# Designing a minibinder against a flagellar operon protein

The target was a flagellar operon protein from the Terrabacteria group.

Target sequence: MVDNRLIVNHPINPAGKVQKKPAAPDKTDKQGKKVDFKKVLSRQLKEKTGVKFSKHAQNRLVSRNINLTEKDLNQLKNGIKKAEEKGSRDSLIMVNNVAYVVSVENKTVITAIDDSNIKENVFTNIDSAVFM

Starting binder sequence: SEEEYYRMSEEEFLRLVEENAKDVELMLVRANKKNKKYRVRIKFKGKQYVSDVSQEMFLRIIFTLGKHGVPIRFVQ

Computed backbone of the complex, before any changes:
Amino acid sequence: MVDNRLIVNHPINPAGKVQKKPAAPDKTDKQGKKVDFKKVLSRQLKEKTGVKFSKHAQNRLVSRNINLTEKDLNQLKNGIKKAEEKGSRDSLIMVNNVAYVVSVENKTVITAIDDSNIKENVFTNIDSAVFM
Amino acid sequence: SEEEYYRMSEEEFLRLVEENAKDVELMLVRANKKNKKYRVRIKFKGKQYVSDVSQEMFLRIIFTLGKHGVPIRFVQ
């Protein structure tokens, strides 16, 4: 039974996850929380995969409700390592039905693509694909 | 010098892939950096099919074949 509706508990509040579409522009309070969330997300993604996620890629993960489990993050890390070993510059890495466009040269995930938004993506030519 | 293969439009090629993805044995891809096109060749039931496809169609092919574990190689 949860009594504390959480005055001070903004960071613990999972309600932020519920604010899918309107989360971006509508709420000033959510903007502050969203900035903090993105900083934590950015750090966790870098720590778990060894590479940066561009702001666009992070926005795609959030807007598409893509849940990267610990296993998925490890698979993505391993896929990036495989692309590096092959000497790739730009790779498409598939994990759990999501394609991550990765600049191996810049150690950056550029975007995340699922089958619902294929038309919305523009990127330079890739020179490898790795399926995890 | 290559084995015999069948050239298709990108629409015909995507349809072939979507209808037969589980039976595709291998996908070879050559990216053309100048025009953002991909030459895609598949081996399917002992025959080879090739098409020059847009980036959008390339992604649709990748998603379709990847779901079935089809090996994909990029070539020069």

All complexes were modeled, so the structures and binding outcomes are predictions rather than measurements.

## The second helix and its neighboring strands

The variant I62W/F74Y was likely detrimental to binding relative to the template, the best design so far and initially the starting binder. Ile62, on the binder's second helix, had packed against target Leu92 and Phe131, and Phe74, on its fifth strand, against target residues Ile126 to Ala129. The larger replacements may have crowded these sites, but no reliable pose emerged.

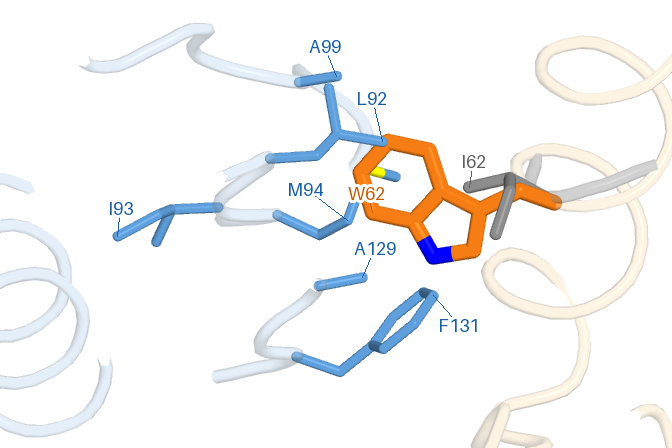
I62W is overlaid on the earlier pose near target Leu92, Met94 and Phe131, with the old side chain gray, the new one orange and target residues blue. Dashes in these pictures mark polar contacts in a single prediction; the text goes by what most predictions agree on, which may be fewer bonds.

With Q55T and I62A, predicted affinity worsened. Helix position 55 exchanged contact with target Phe123 for Val122, while Ala62 only grazed target Leu92 and Phe131. A methyl group probably covered too little of this hydrophobic surface.

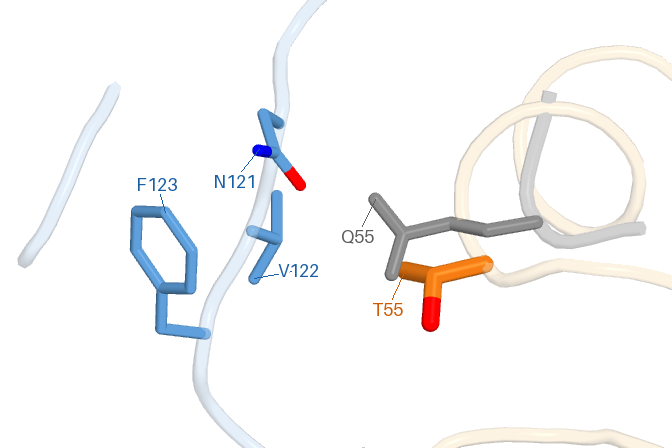
Q55T is shown beside target Asn121, Val122 and Phe123.

When the binder was modified through Q55N and I62A, its computed affinity fell. Asn55 preserved the contact with target Phe123, and binder Phe63 reached target Val98, but Ala62 again fell short of its partners. The shared I62A was the likelier cause of both losses, although it was never tested alone.

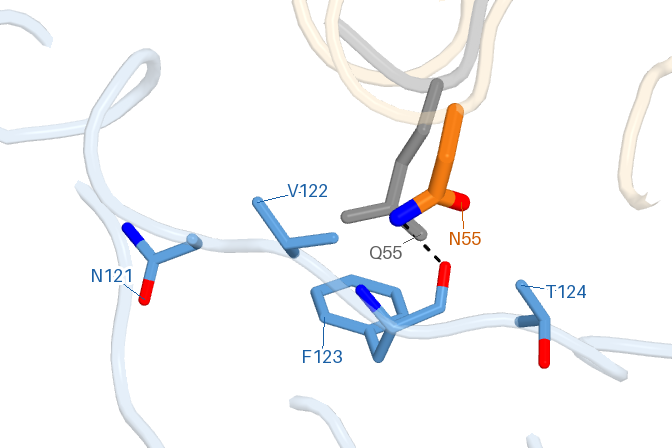
Q55N is shown beside target Asn121 to Thr124.

The variant Y38R/R60K gave predicted parity with the template, which was retained. Tyr38, on the third strand, had hydrogen-bonded to the backbone of target Ile126, and Arg60 had packed on target Ile118. Both replacements made only glancing contacts. Either these interactions mattered little here, or a new contact between binder Phe63 and target Val98 compensated.

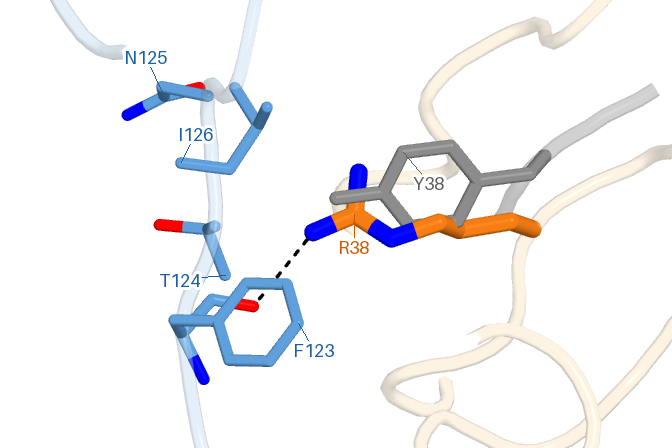
Y38R is shown beside target Phe123 to Ile126.

Modeled binding strength for Y38F/Q55M seemed lower than for the template. Lacking a hydroxyl, Phe38 lost the hydrogen bond to target Ile126, while Met55 merely brushed target Phe123 and its surroundings. Binder Arg60 also left target Ile118. Since the previous variant had tolerated losing that hydrogen bond, the combined loosening was a more plausible explanation.

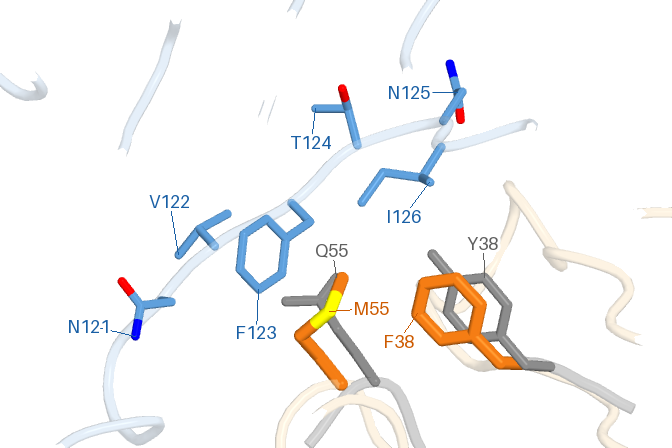
Q55M and Y38F are shown along target Asn121 to Ile126.

Compared with the template, the binder carrying F58N and F74I showed a large loss of predicted affinity and had no dependable pose. Phe58 had made no steady target contact, so a polar replacement may have disturbed the binder's own packing. Ile74 removed the ring that had lain along target Ile126 to Ala129.

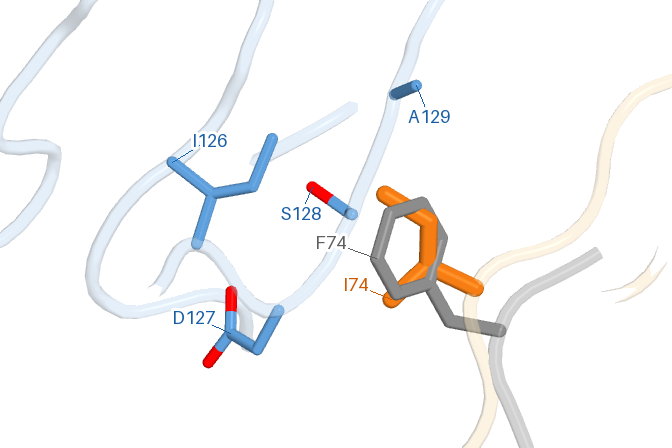
F74I is overlaid on the earlier pose beside target Ile126 to Ala129.

## The helix face near target Ile118 and Met94

E56L with R60M was likely unfavorable for binding relative to the template. Glu56 had rested against target Lys119, and Arg60 against target Ile118. Both charges gave way to hydrophobic groups, but the pose was too uncertain to reveal the consequences.

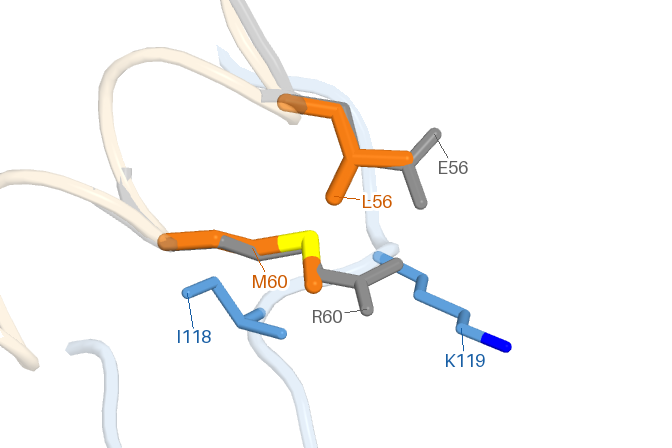
E56L and R60M are shown with target Ile118 and Lys119.

Predicted affinity also worsened with E56L and I62L. Leu56 kept contact with target Lys119 and added Ile118, while Leu62 retained target Leu92 and Phe131, so lost contacts did not explain the result. Removing an acid beside the target's lysine may have hurt both E56L variants.

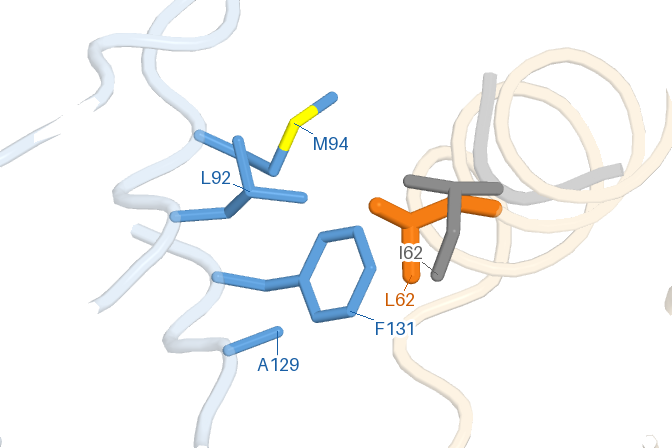
I62L is shown among target Leu92, Met94, Ala129 and Phe131.

Through E4P and G66H, computed affinity rose sharply, and this variant became the template. Gly66 had scarcely reached target Phe131, whereas His66 packed against both Phe131 and Met94, plausibly covering exposed hydrophobic surface with its ring. Binder Lys36 also gained a backbone hydrogen bond to target Asn125. Loop position 4 made no steady target contact before or after, though proline may have contributed by stiffening the binder.

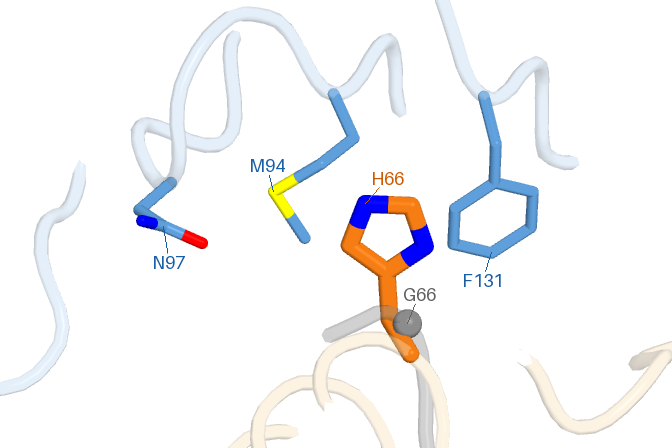
G66H is shown beside target Met94, Asn97 and Phe131.

## The target loop around Asn125 and the binder's periphery

The variant Q55W/E56D gave predicted parity and was not carried forward. Gln55 had only skimmed the target loop, whereas Trp55 packed on target Val101, Glu120, Phe123 and Thr124 and hydrogen-bonded to the Val122 backbone. Asp56 stayed against target Lys119 and bonded to the Glu120 backbone. However, binder Asn32 and Lys33 lost their backbone hydrogen bonds to target Asn125, perhaps canceling the gains.

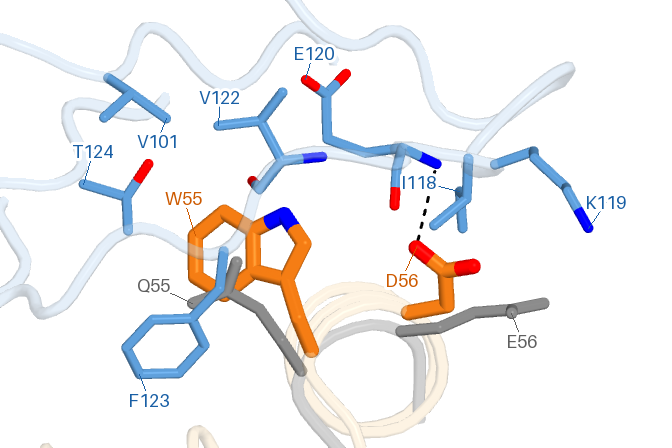
Q55W and E56D are shown with target Val101, Lys119, Glu120 and Val122 to Thr124.

Modeled binding for K33L/I62G seemed far weaker than for the template. Leu33 packed on target Asn125 in place of a backbone hydrogen bond, and binder Asn32, Lys36 and Tyr38 also lost their hydrogen bonds to that loop. Gly62 left little contact with target Phe131 and, being flexible, may have destabilized the helix.

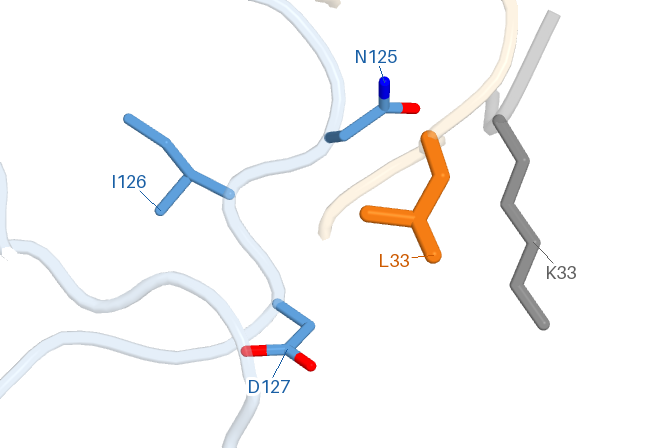
K33L is shown beside target Asn125, Ile126 and Asp127.

Compared with the template, the binder carrying Q55T and R73E showed a gain in predicted affinity and became the new template. The contacts offered no explanation: Thr55 only grazed target Val122, position 73 had no steady target contact as either residue, and binder Lys36 lost a hydrogen bond. Q55T had earlier appeared in a weaker variant with I62A, so its own contribution remained unresolved.

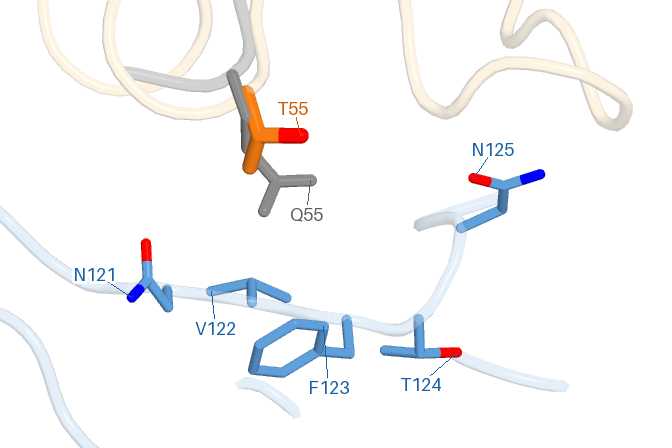
Q55T is shown along target Asn121 to Asn125.

S9T with K37L was likely neutral for binding, and the template stayed. Neither the loop position nor the strand position engaged the target steadily, before or after mutation.

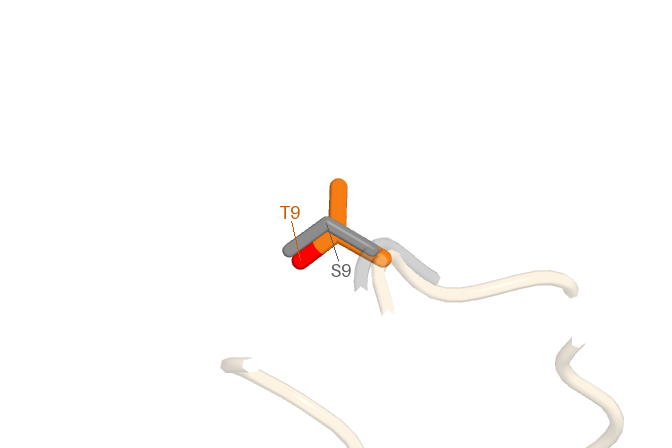
S9T is shown with no target residue close enough to be drawn.

## The target strand around Phe131 and the adjoining contacts

With K37L and I72S, predicted affinity worsened. Leu37 again made no steady contact. Ser72 still met target Phe131, but a small polar group probably suited that ring less well than isoleucine. Binder Arg60 also approached the like-charged target Lys119. The earlier tolerance of K37L pointed to I72S.

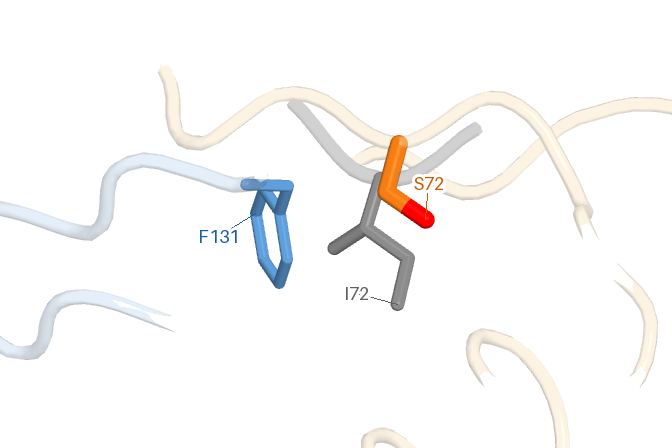
I72S is shown beside target Phe131, with the old binder overlaid on the new pose.

When Y38W and S54T were introduced, computed affinity fell steeply. Trp38 traded tyrosine's hydrogen bond for broader packing on target Leu92, Ile126, Ser128 and Ala129, while position 54 remained without steady contact. The pose shifted, separating binder Arg60, Phe63 and His66 from target Ile118, Ala99 and Phe131, respectively. The bulky indole may have levered the helix out of place.

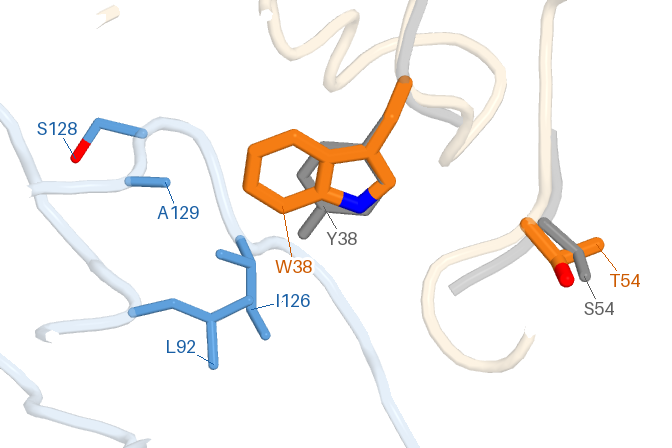
Y38W and S54T are shown with target Leu92, Ile126, Ser128 and Ala129, with the old binder overlaid on the new pose.

The variant R60D/F63W gave a large predicted loss, without a trustworthy pose. Phe63 had nestled among target Met94, Ala99, Ile113, Asp114, Asp115 and Ile118, a site possibly too tight for tryptophan. Asp60 also lacked the long side chain that had rested on target Ile118.

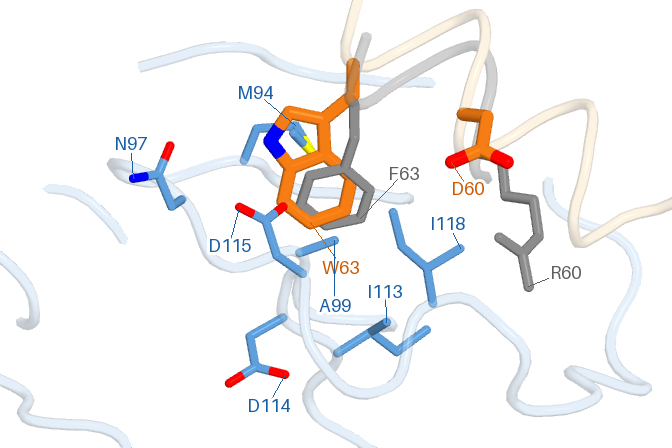
F63W and R60D are shown with target Met94, Ala99, Ile113 to Asp115 and Ile118.

Modeled binding strength for I62F/F74Q seemed much lower than for the template. Phe62 added target Met94 to its Phe131 contact. Gln74 hydrogen-bonded to the backbone of target Ala129 but abandoned Ile126 to Ser128. As the pose shifted, binder Phe63 lost Met94 and Tyr38 lost its hydrogen bond, suggesting that the new contacts displaced more useful ones.

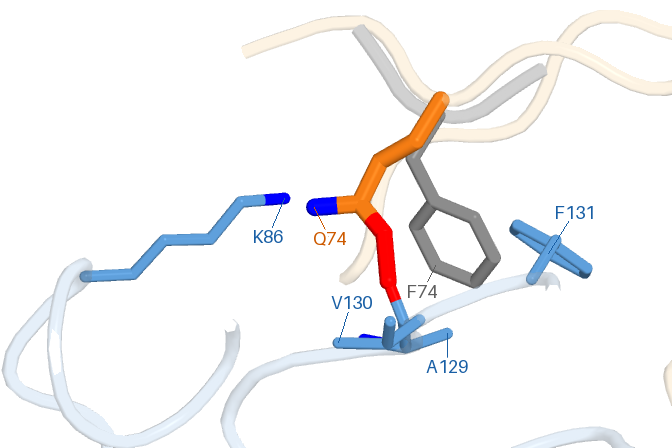
F74Q is shown beside target Lys86 and Ala129 to Phe131, with the old binder overlaid on the new pose.

## Charged residues at the rim

Compared with the template, the binder carrying K33E and K67P showed a large loss of predicted affinity. Glu33 removed a like-charge pairing with target Arg89 but lost the backbone hydrogen bond to target Asn125. Pro67 abolished the salt bridge to target Asp115 and probably distorted the helix, which could have outweighed any electrostatic relief.

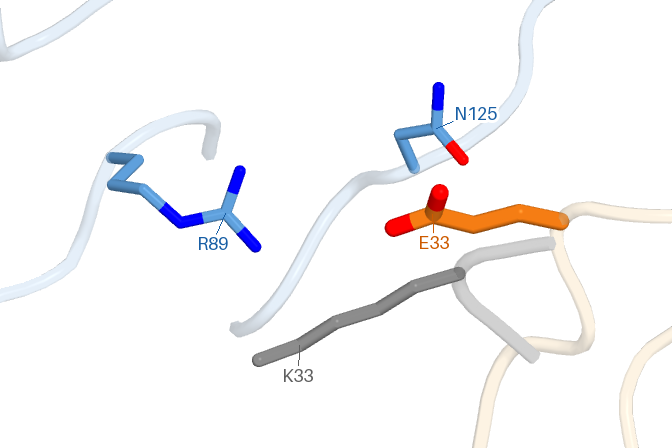
K33E is shown with target Arg89 and Asn125.

K36E with T55I was likely detrimental relative to the template. Lys36 had packed on target Phe123, whereas Glu36 made no steady contact. Ile55 picked up Phe123, and binder Tyr38 gained a hydrogen bond to the backbone of target Thr124, but these apparently did not compensate.

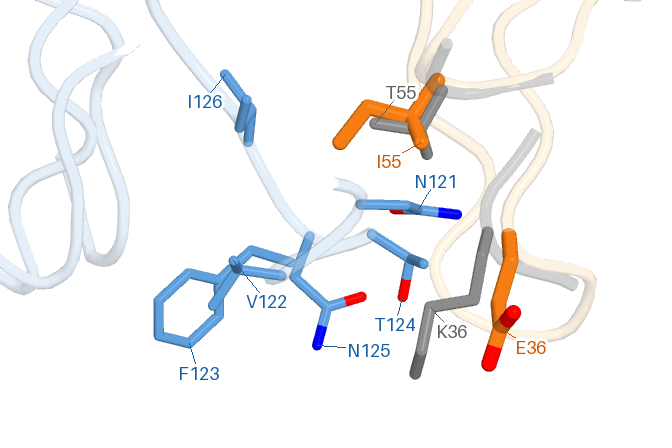
K36E and T55I are shown along target Asn121 to Ile126.

## The interface as a whole

The best design carried E4P, Q55T, G66H and R73E. Its interface was modeled with confidence, and it was predicted to bind far better than the starting binder.

Final binder sequence: SEEPYYRMSEEEFLRLVEENAKDVELMLVRANKKNKKYRVRIKFKGKQYVSDVSTEMFLRIIFTLHKHGVPIEFVQ

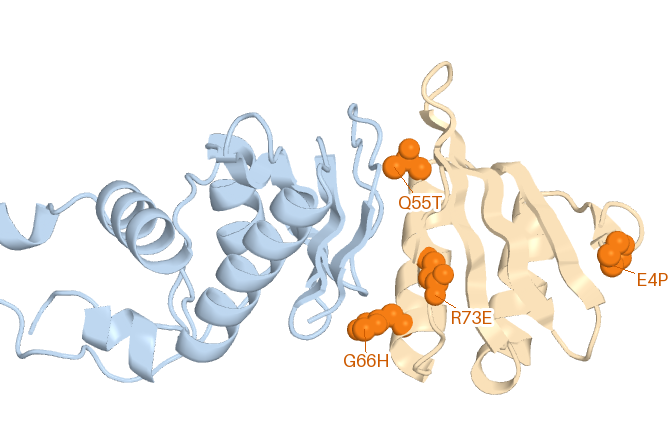
The final complex shows the target in pale blue and the binder in pale orange, with side chains that differ from the start as orange spheres.

The predictions favored closely fitted, largely hydrophobic packing. Binder Phe63 occupied the site formed by target Met94, Ala99, Ile113 and Ile118, with binder Leu59 and Arg60 also against Ile118. Aliphatic Ile62 and Ile72 and the His66 ring gathered around target Phe131, while the Phe74 ring lay along target Ile126 to Ala129.

Around this core, the favored designs kept hydrogen bonds from binder Asn32, Lys33 and Tyr38 to target Asn125 and Ile126. They also kept binder Lys36 on target Phe123, an acid at position 56, and Lys67 paired with target Asp115.

Although mutations were only tested in pairs, the predictions argued against shrinking or enlarging Ile62, replacing Phe74, placing polar residues at 58 or 72, tryptophan at 38 or 63, and proline at 67. Added bulk looked most promising where the template had left a gap, as at position 66.